Client: My target is a DUF1330 domain-containing protein from Alphaproteobacteria: MTAHVIVIAKPDPGKAAGAKKYAESVQPLLKAAGVAPKLKGPIVETLAGKSSPATALVLEFPDHAAAKAFFEQEAYQDLIPLRDDSFLHMEIHILGPSA

The starting nanobody is: QVQLQESGGGLVQAGGSLRLSCAASGRIEDLVLMGWYRQAPGKEREFVATILDGDITNYADSVKGRFTISRDNAKNTVYLQMNSLKPEDTAVYYCAATDNWLLIDGSPNEAYYSYWGQGTQVTVSS

Predicted starting complex, target first:
Amino acid sequence: MTAHVIVIAKPDPGKAAGAKKYAESVQPLLKAAGVAPKLKGPIVETLAGKSSPATALVLEFPDHAAAKAFFEQEAYQDLIPLRDDSFLHMEIHILGPSA
Amino acid sequence: QVQLQESGGGLVQAGGSLRLSCAASGRIEDLVLMGWYRQAPGKEREFVATILDGDITNYADSVKGRFTISRDNAKNTVYLQMNSLKPEDTAVYYCAATDNWLLIDGSPNEAYYSYWGQGTQVTVSS
Repeated sequence: MTAHVIVIAKPDPGKAAGAKKYAESVQPLLKAAGVAPKLKGPIVETLAGKSSPATALVLEFPDHAAAKAFFEQEAYQDLIPLRDDSFLHMEIHILGPSA
Repeated sequence: QVQLQESGGGLVQAGGSLRLSCAASGRIEDLVLMGWYRQAPGKEREFVATILDGDITNYADSVKGRFTISRDNAKNTVYLQMNSLKPEDTAVYYCAATDNWLLIDGSPNEAYYSYWGQGTQVTVSS
């Protein structure tokens, strides 16, 4: 069963180079996994919530295990320090159903 | 690689119109976001307009209602139609593009773009 991942993010304006480096490193990994966004775009209005995120993505993976394996791979794990340093807000969720 | 080339700048009287063009060449199939930025003398470069996936547009408040961004996919060219020009619109106008879809926001930080043109001068006389 295909699995979907939602990403809700806000880059730190003071860390634009780091945010760009993260994005440029992750996109080839997603392309190599055959993943492209089902939905992408700017968040132009937030109706509730504290974070005021800037960007939303919905990614489609072949199944739940594939989605987990992508984020657990060493090449992605190596980018986590850069991600955490470069974004004011970052949520990455695998949407149901459960594996 | 992608190359961007702007054209259409020049001198115009206040209230007039100009149309800027940005021709893209190279590996252009993956470009997702294209936009226009401008830099007036002594000021920081500022956002003008973006077009996402050829159809979704955003504008700076200072140009909304006067400027229109559009894309001709057959020619791989982005246009900026500038109407009701004011002296405050005087600047070098830059075309920018990226193929990265992870950093798309409403008025993207210029540091997120991978490709920039050389710029074209627009001068609006009073």

Where does it sit?

Consultant: It covers a helical face of the target, including A19, K20, A23 and Q27, and neighboring strands bearing K40, P42, T55 and L57. CDR3 makes most of the contacts. Numbering is sequential along each chain. None of these binders has been made or assayed, so all structures and outcomes are predictions. Each mutant is compared with the reference, the best design so far.

Client: What does L103->E + I104->W do?

Consultant: Binder L103 lies against target A19, K20, A23 and F87, while I104 touches K40 and G41 and forms a backbone hydrogen bond to T55. The mutant ranks far worse, with no reliable pose. Charge in a largely nonpolar patch or excess bulk at 104 could be responsible.

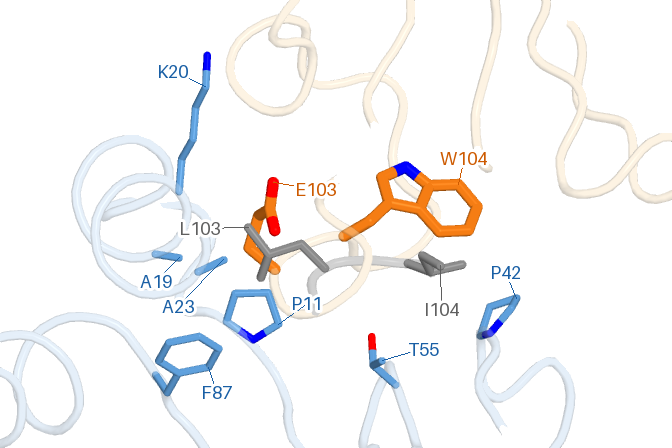
L103->E + I104->W near target A19, A23 and T55, with old side chains gray, new ones orange and target residues blue. Throughout, dashed lines are the polar contacts of just the one model drawn; the text counts only contacts that most of the models share.

Client: And L103->D alone?

Consultant: Replacing that same leucine is strongly disfavored by the calculation, and no convincing complex emerges. A carboxylate probably loses water here without gaining enough in return, despite target K20 nearby.

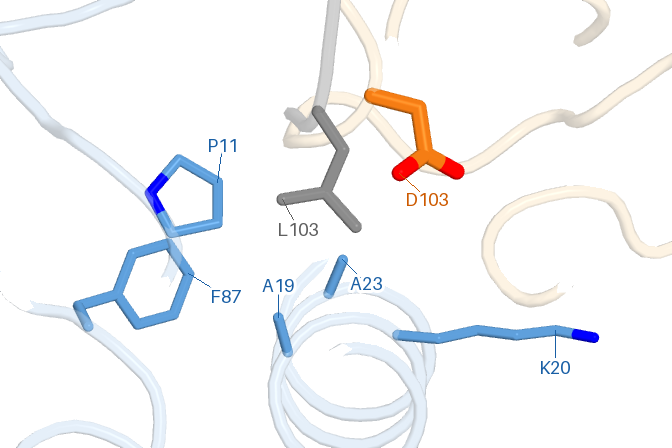
L103->D beside target A19, K20, A23 and F87.

Client: What about L102->H + I104->Y?

Consultant: Binder L102 touches target A23 and V26, and I104 rests on K40 and G41. The pair ranks worse. Histidine meets target A23, Q27 and L57, while tyrosine shifts to P42 and keeps the T55 bond. Aliphatic side chains may fit better than these polar rings, though neither substitution is isolated.

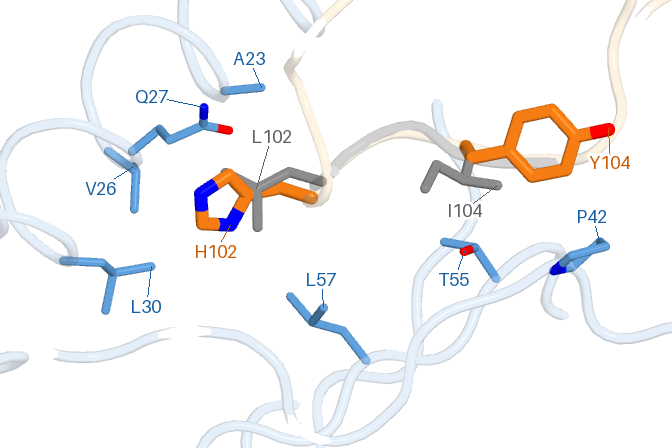
L102->H + I104->Y with target A23, Q27, P42 and L57.

Client: How does W101->I + Y113->E fare?

Consultant: Binder W101 spans target Q27, L30, P37, K40, L57 and L59, and Y113 has a backbone hydrogen bond to K20. This mutant is predicted to be severely damaging. Glutamate preserves that bond, but isoleucine reaches only target P37, K40 and L57. Losing the broad indole ring is a plausible cause, although glutamate may contribute.

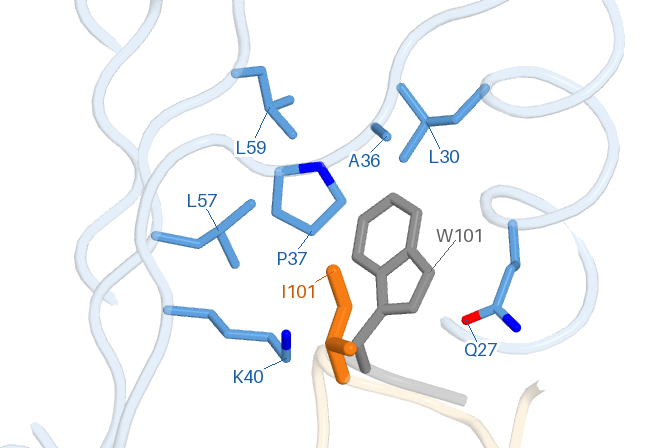
W101->I among target Q27, L30, P37 and L57.

Client: What happens with D53->Q in CDR2?

Consultant: Binder D53 forms a salt bridge with target K40. The calculation disfavors the substitution. Glutamine only grazes the lysine, suggesting that a neutral amide cannot stand in for the negative charge.

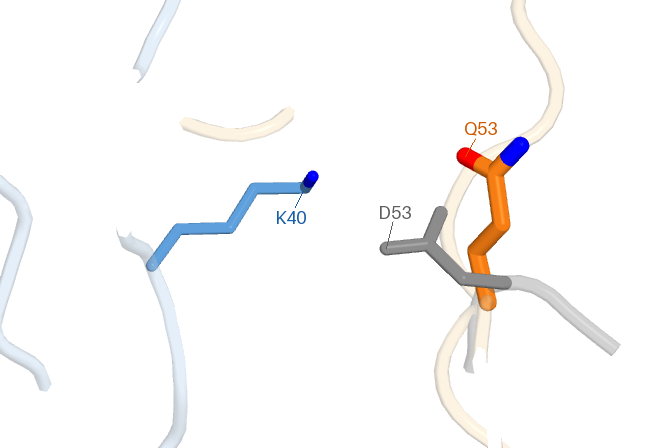
D53->Q opposite target K40.

Client: And N100->L?

Consultant: Binder N100 touches target A23 and hydrogen-bonds to its backbone. The mutant ranks better and becomes the reference. Leucine lies across target K20, A23 and E24, and binder L102 gains a backbone hydrogen bond to Q27. Lysine and glutamate have nonpolar stems, and covering them probably outweighs the lost bond.

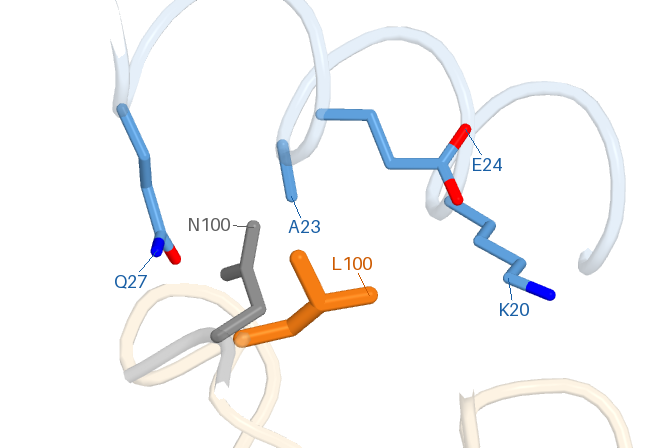
N100->L against target K20, A23 and E24.

Client: What about D53->A + L102->A?

Consultant: Binder D53 pairs with target K40, while L102 now contacts Y22, A23, L57 and Q27. The double substitution is predicted to be damaging. The salt bridge disappears, and binder A102 makes only a backbone hydrogen bond to target T55. Lost charge and lost packing could both matter.

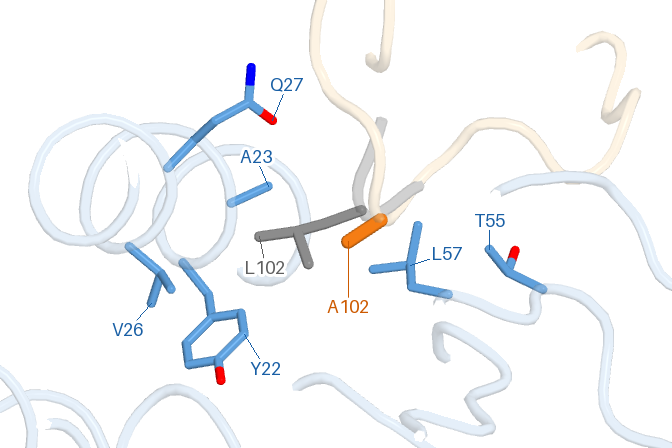
L102->A near target Y22, A23, T55 and L57.

Client: How does L103->I compare?

Consultant: The leucine still occupies the target's A19, K20, A23 and F87 patch. Isoleucine is predicted to be tolerated, ranking about level, so the reference stays. It keeps those contacts and adds target P11, which suggests that nonpolar character matters more here than branching.

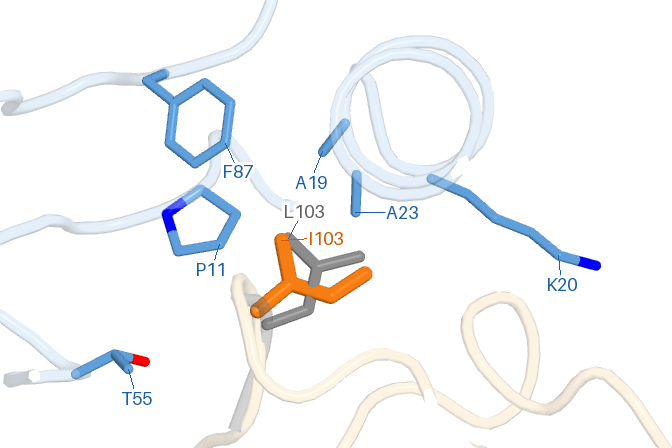
L103->I with target P11, A19, A23 and F87.

Client: And W101->T + A111->D?

Consultant: Binder W101 covers the patch around target L30 and L57, whereas A111 just brushes A16 and K20. This mutant ranks worse. Threonine retains the backbone bond to target Q27 but loses packing on Q27, L30 and L59; aspartate touches A16. Reduced coverage at 101 is again a likely contributor.

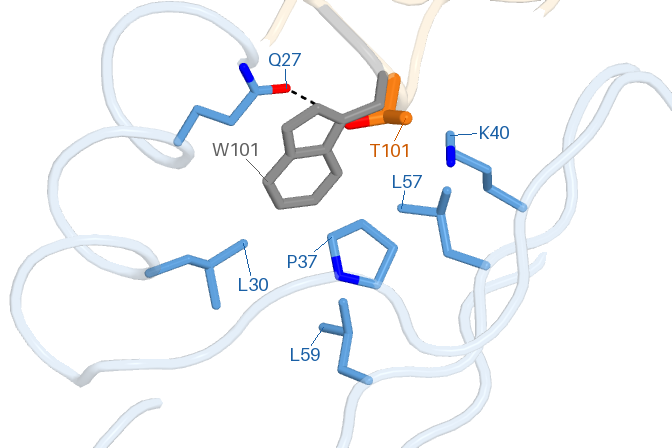
W101->T among target Q27, L30, L57 and L59.

Client: What does R27->Y + Y113->D do?

Consultant: Binder R27, in CDR1, sits near the like charge of target K31, and Y113 lightly touches K20. The calculation strongly disfavors the pair and gives no dependable pose. Those sparse contacts do not explain so large a drop.

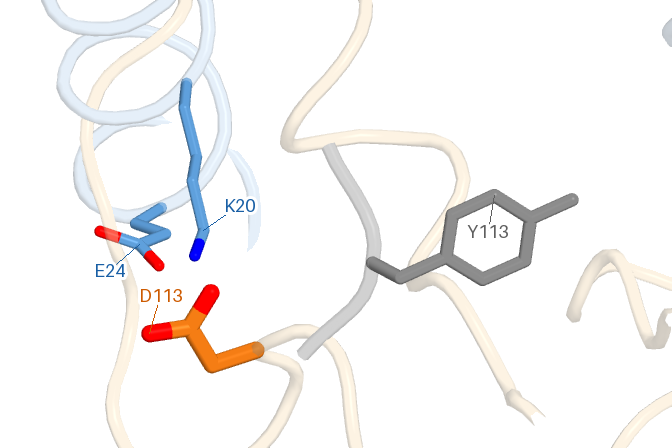
Y113->D laid onto the reference pose, near target K20 and E24.

Client: How about V32->Y + D105->R?

Consultant: Binder V32 rests against target K40, and D105 skims P42, A54 and T55. The mutant ranks far worse, and its placement is uncertain. Tyrosine might crowd target K40, or arginine might suit its surroundings poorly; the effects cannot be separated.

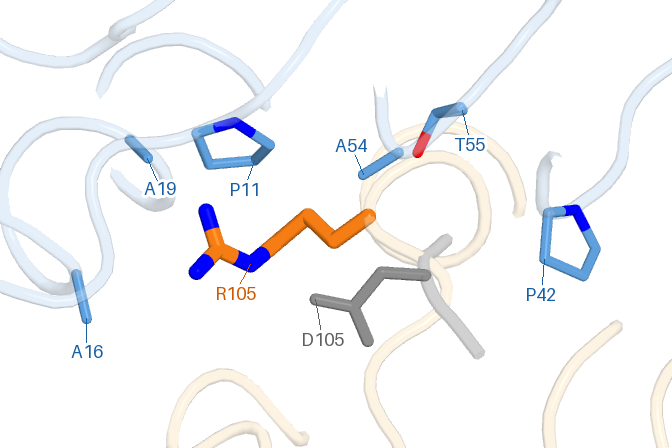
D105->R laid onto the reference pose, near target P42, A54 and T55.

Client: And Y112->F?

Consultant: Binder Y112 lies on target P11 and A16. The ranking is essentially unchanged, and the reference keeps tyrosine. Phenylalanine holds both contacts, so the hydroxyl looks dispensable. Binder D105 gains contact with target P11 and backbone bonds to A54 and T55, without evident benefit.

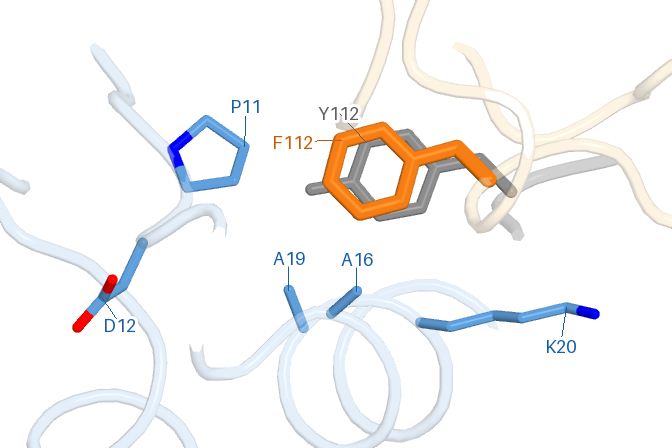
Y112->F beside target P11 and A16.

Client: What happens with L52->T?

Consultant: Binder L52, in CDR2, scarcely reaches target G41 and P42. Threonine is favored by the calculation and joins L100 in the reference. Binder T52 and I56 both settle against target P42. Binder W101 gains K31 and A36 but loses L59, and L102 loses A23 and its Q27 bond. The smaller residue may let CDR2 sit closer.

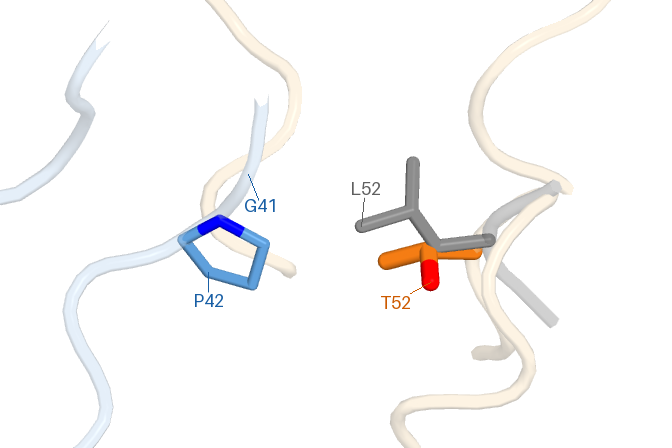
L52->T beside target G41 and P42.

Client: What about L100->K + D105->M?

Consultant: Binder L100 now touches target A23 and E24, and D105 touches A54. The pair is predicted to be tolerated, with no clear gain, and is not kept. Lysine holds the same contacts, plausibly through its hydrocarbon stem. Methionine adds target P11, but binder L102 loses A9 and L57, so gains and losses may cancel.

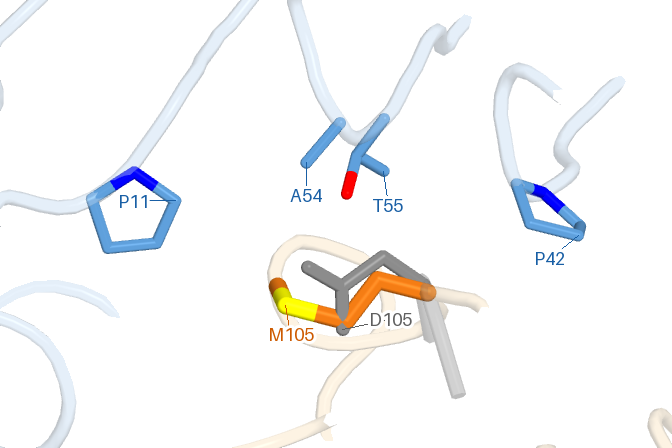
D105->M near target P11 and A54.

Client: How does W101->K + D105->F fare?

Consultant: Binder W101 contacts target Q27, L30, K31, A36, P37, K40 and L57, with D105 still on A54. This mutant is predicted to be highly damaging, with no trustworthy pose. Trading the indole for a positive charge near two target lysines is a likely problem, though phenylalanine could also interfere.

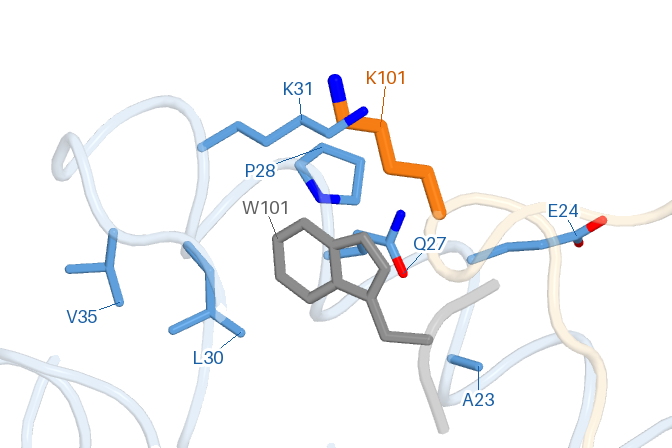
W101->K laid onto the reference pose, near target Q27, L30 and K31.

Client: And D105->L + G106->L?

Consultant: Binder D105 touches target A54, while G106 has no lasting contact. The pair is predicted to be advantageous and is carried forward. Binder L105 covers target P11 and A54, L106 reaches P42 and V44, and I104 regains its backbone bond to T55. Wider nonpolar coverage probably helps, but neither leucine can be credited alone.

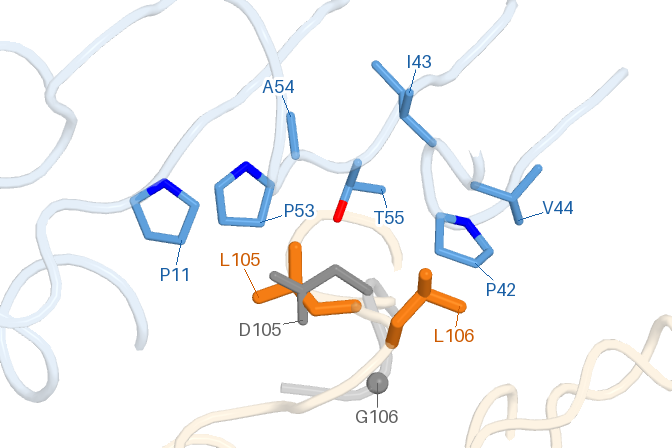
D105->L + G106->L with target P11, P42, V44 and A54.

Client: Which design ranks best overall?

Consultant: The one carrying L52->T + N100->L + D105->L + G106->L, which ranks far better than the start and has a confidently predicted interface: QVQLQESGGGLVQAGGSLRLSCAASGRIEDLVLMGWYRQAPGKEREFVATITDGDITNYADSVKGRFTISRDNAKNTVYLQMNSLKPEDTAVYYCAATDLWLLILLSPNEAYYSYWGQGTQVTVSS

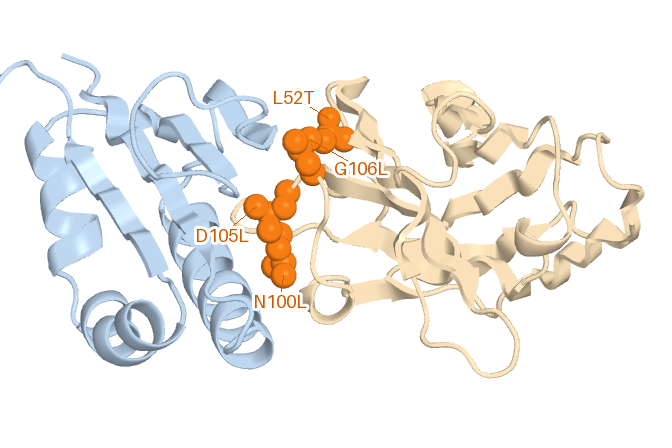
The final complex, with the target pale blue, the binder pale orange and side chains that differ from the start as orange spheres.

Client: So what does this target want from a binder?

Consultant: The predictions favor a nonpolar CDR3 stretch from 100 to 106. That means a broad tryptophan at 101, leucine or isoleucine at 103, and a side chain with a substantial hydrocarbon portion at 100. They also support keeping binder L102 and I104, and placing leucines together at 105 and 106, although the evidence for these and for 101 comes from paired substitutions. In CDR2, they favor threonine at 52 beside target P42 and aspartate at 53 opposite target K40. Either tyrosine or phenylalanine serves at binder position 112.

They argue against an acid at 103, neutralizing 53, and giving up the ring at 101. Acids at 113, tyrosine at 32 and arginine at 105 also warrant caution: each appears only in strongly disfavored mutants, though always alongside another substitution.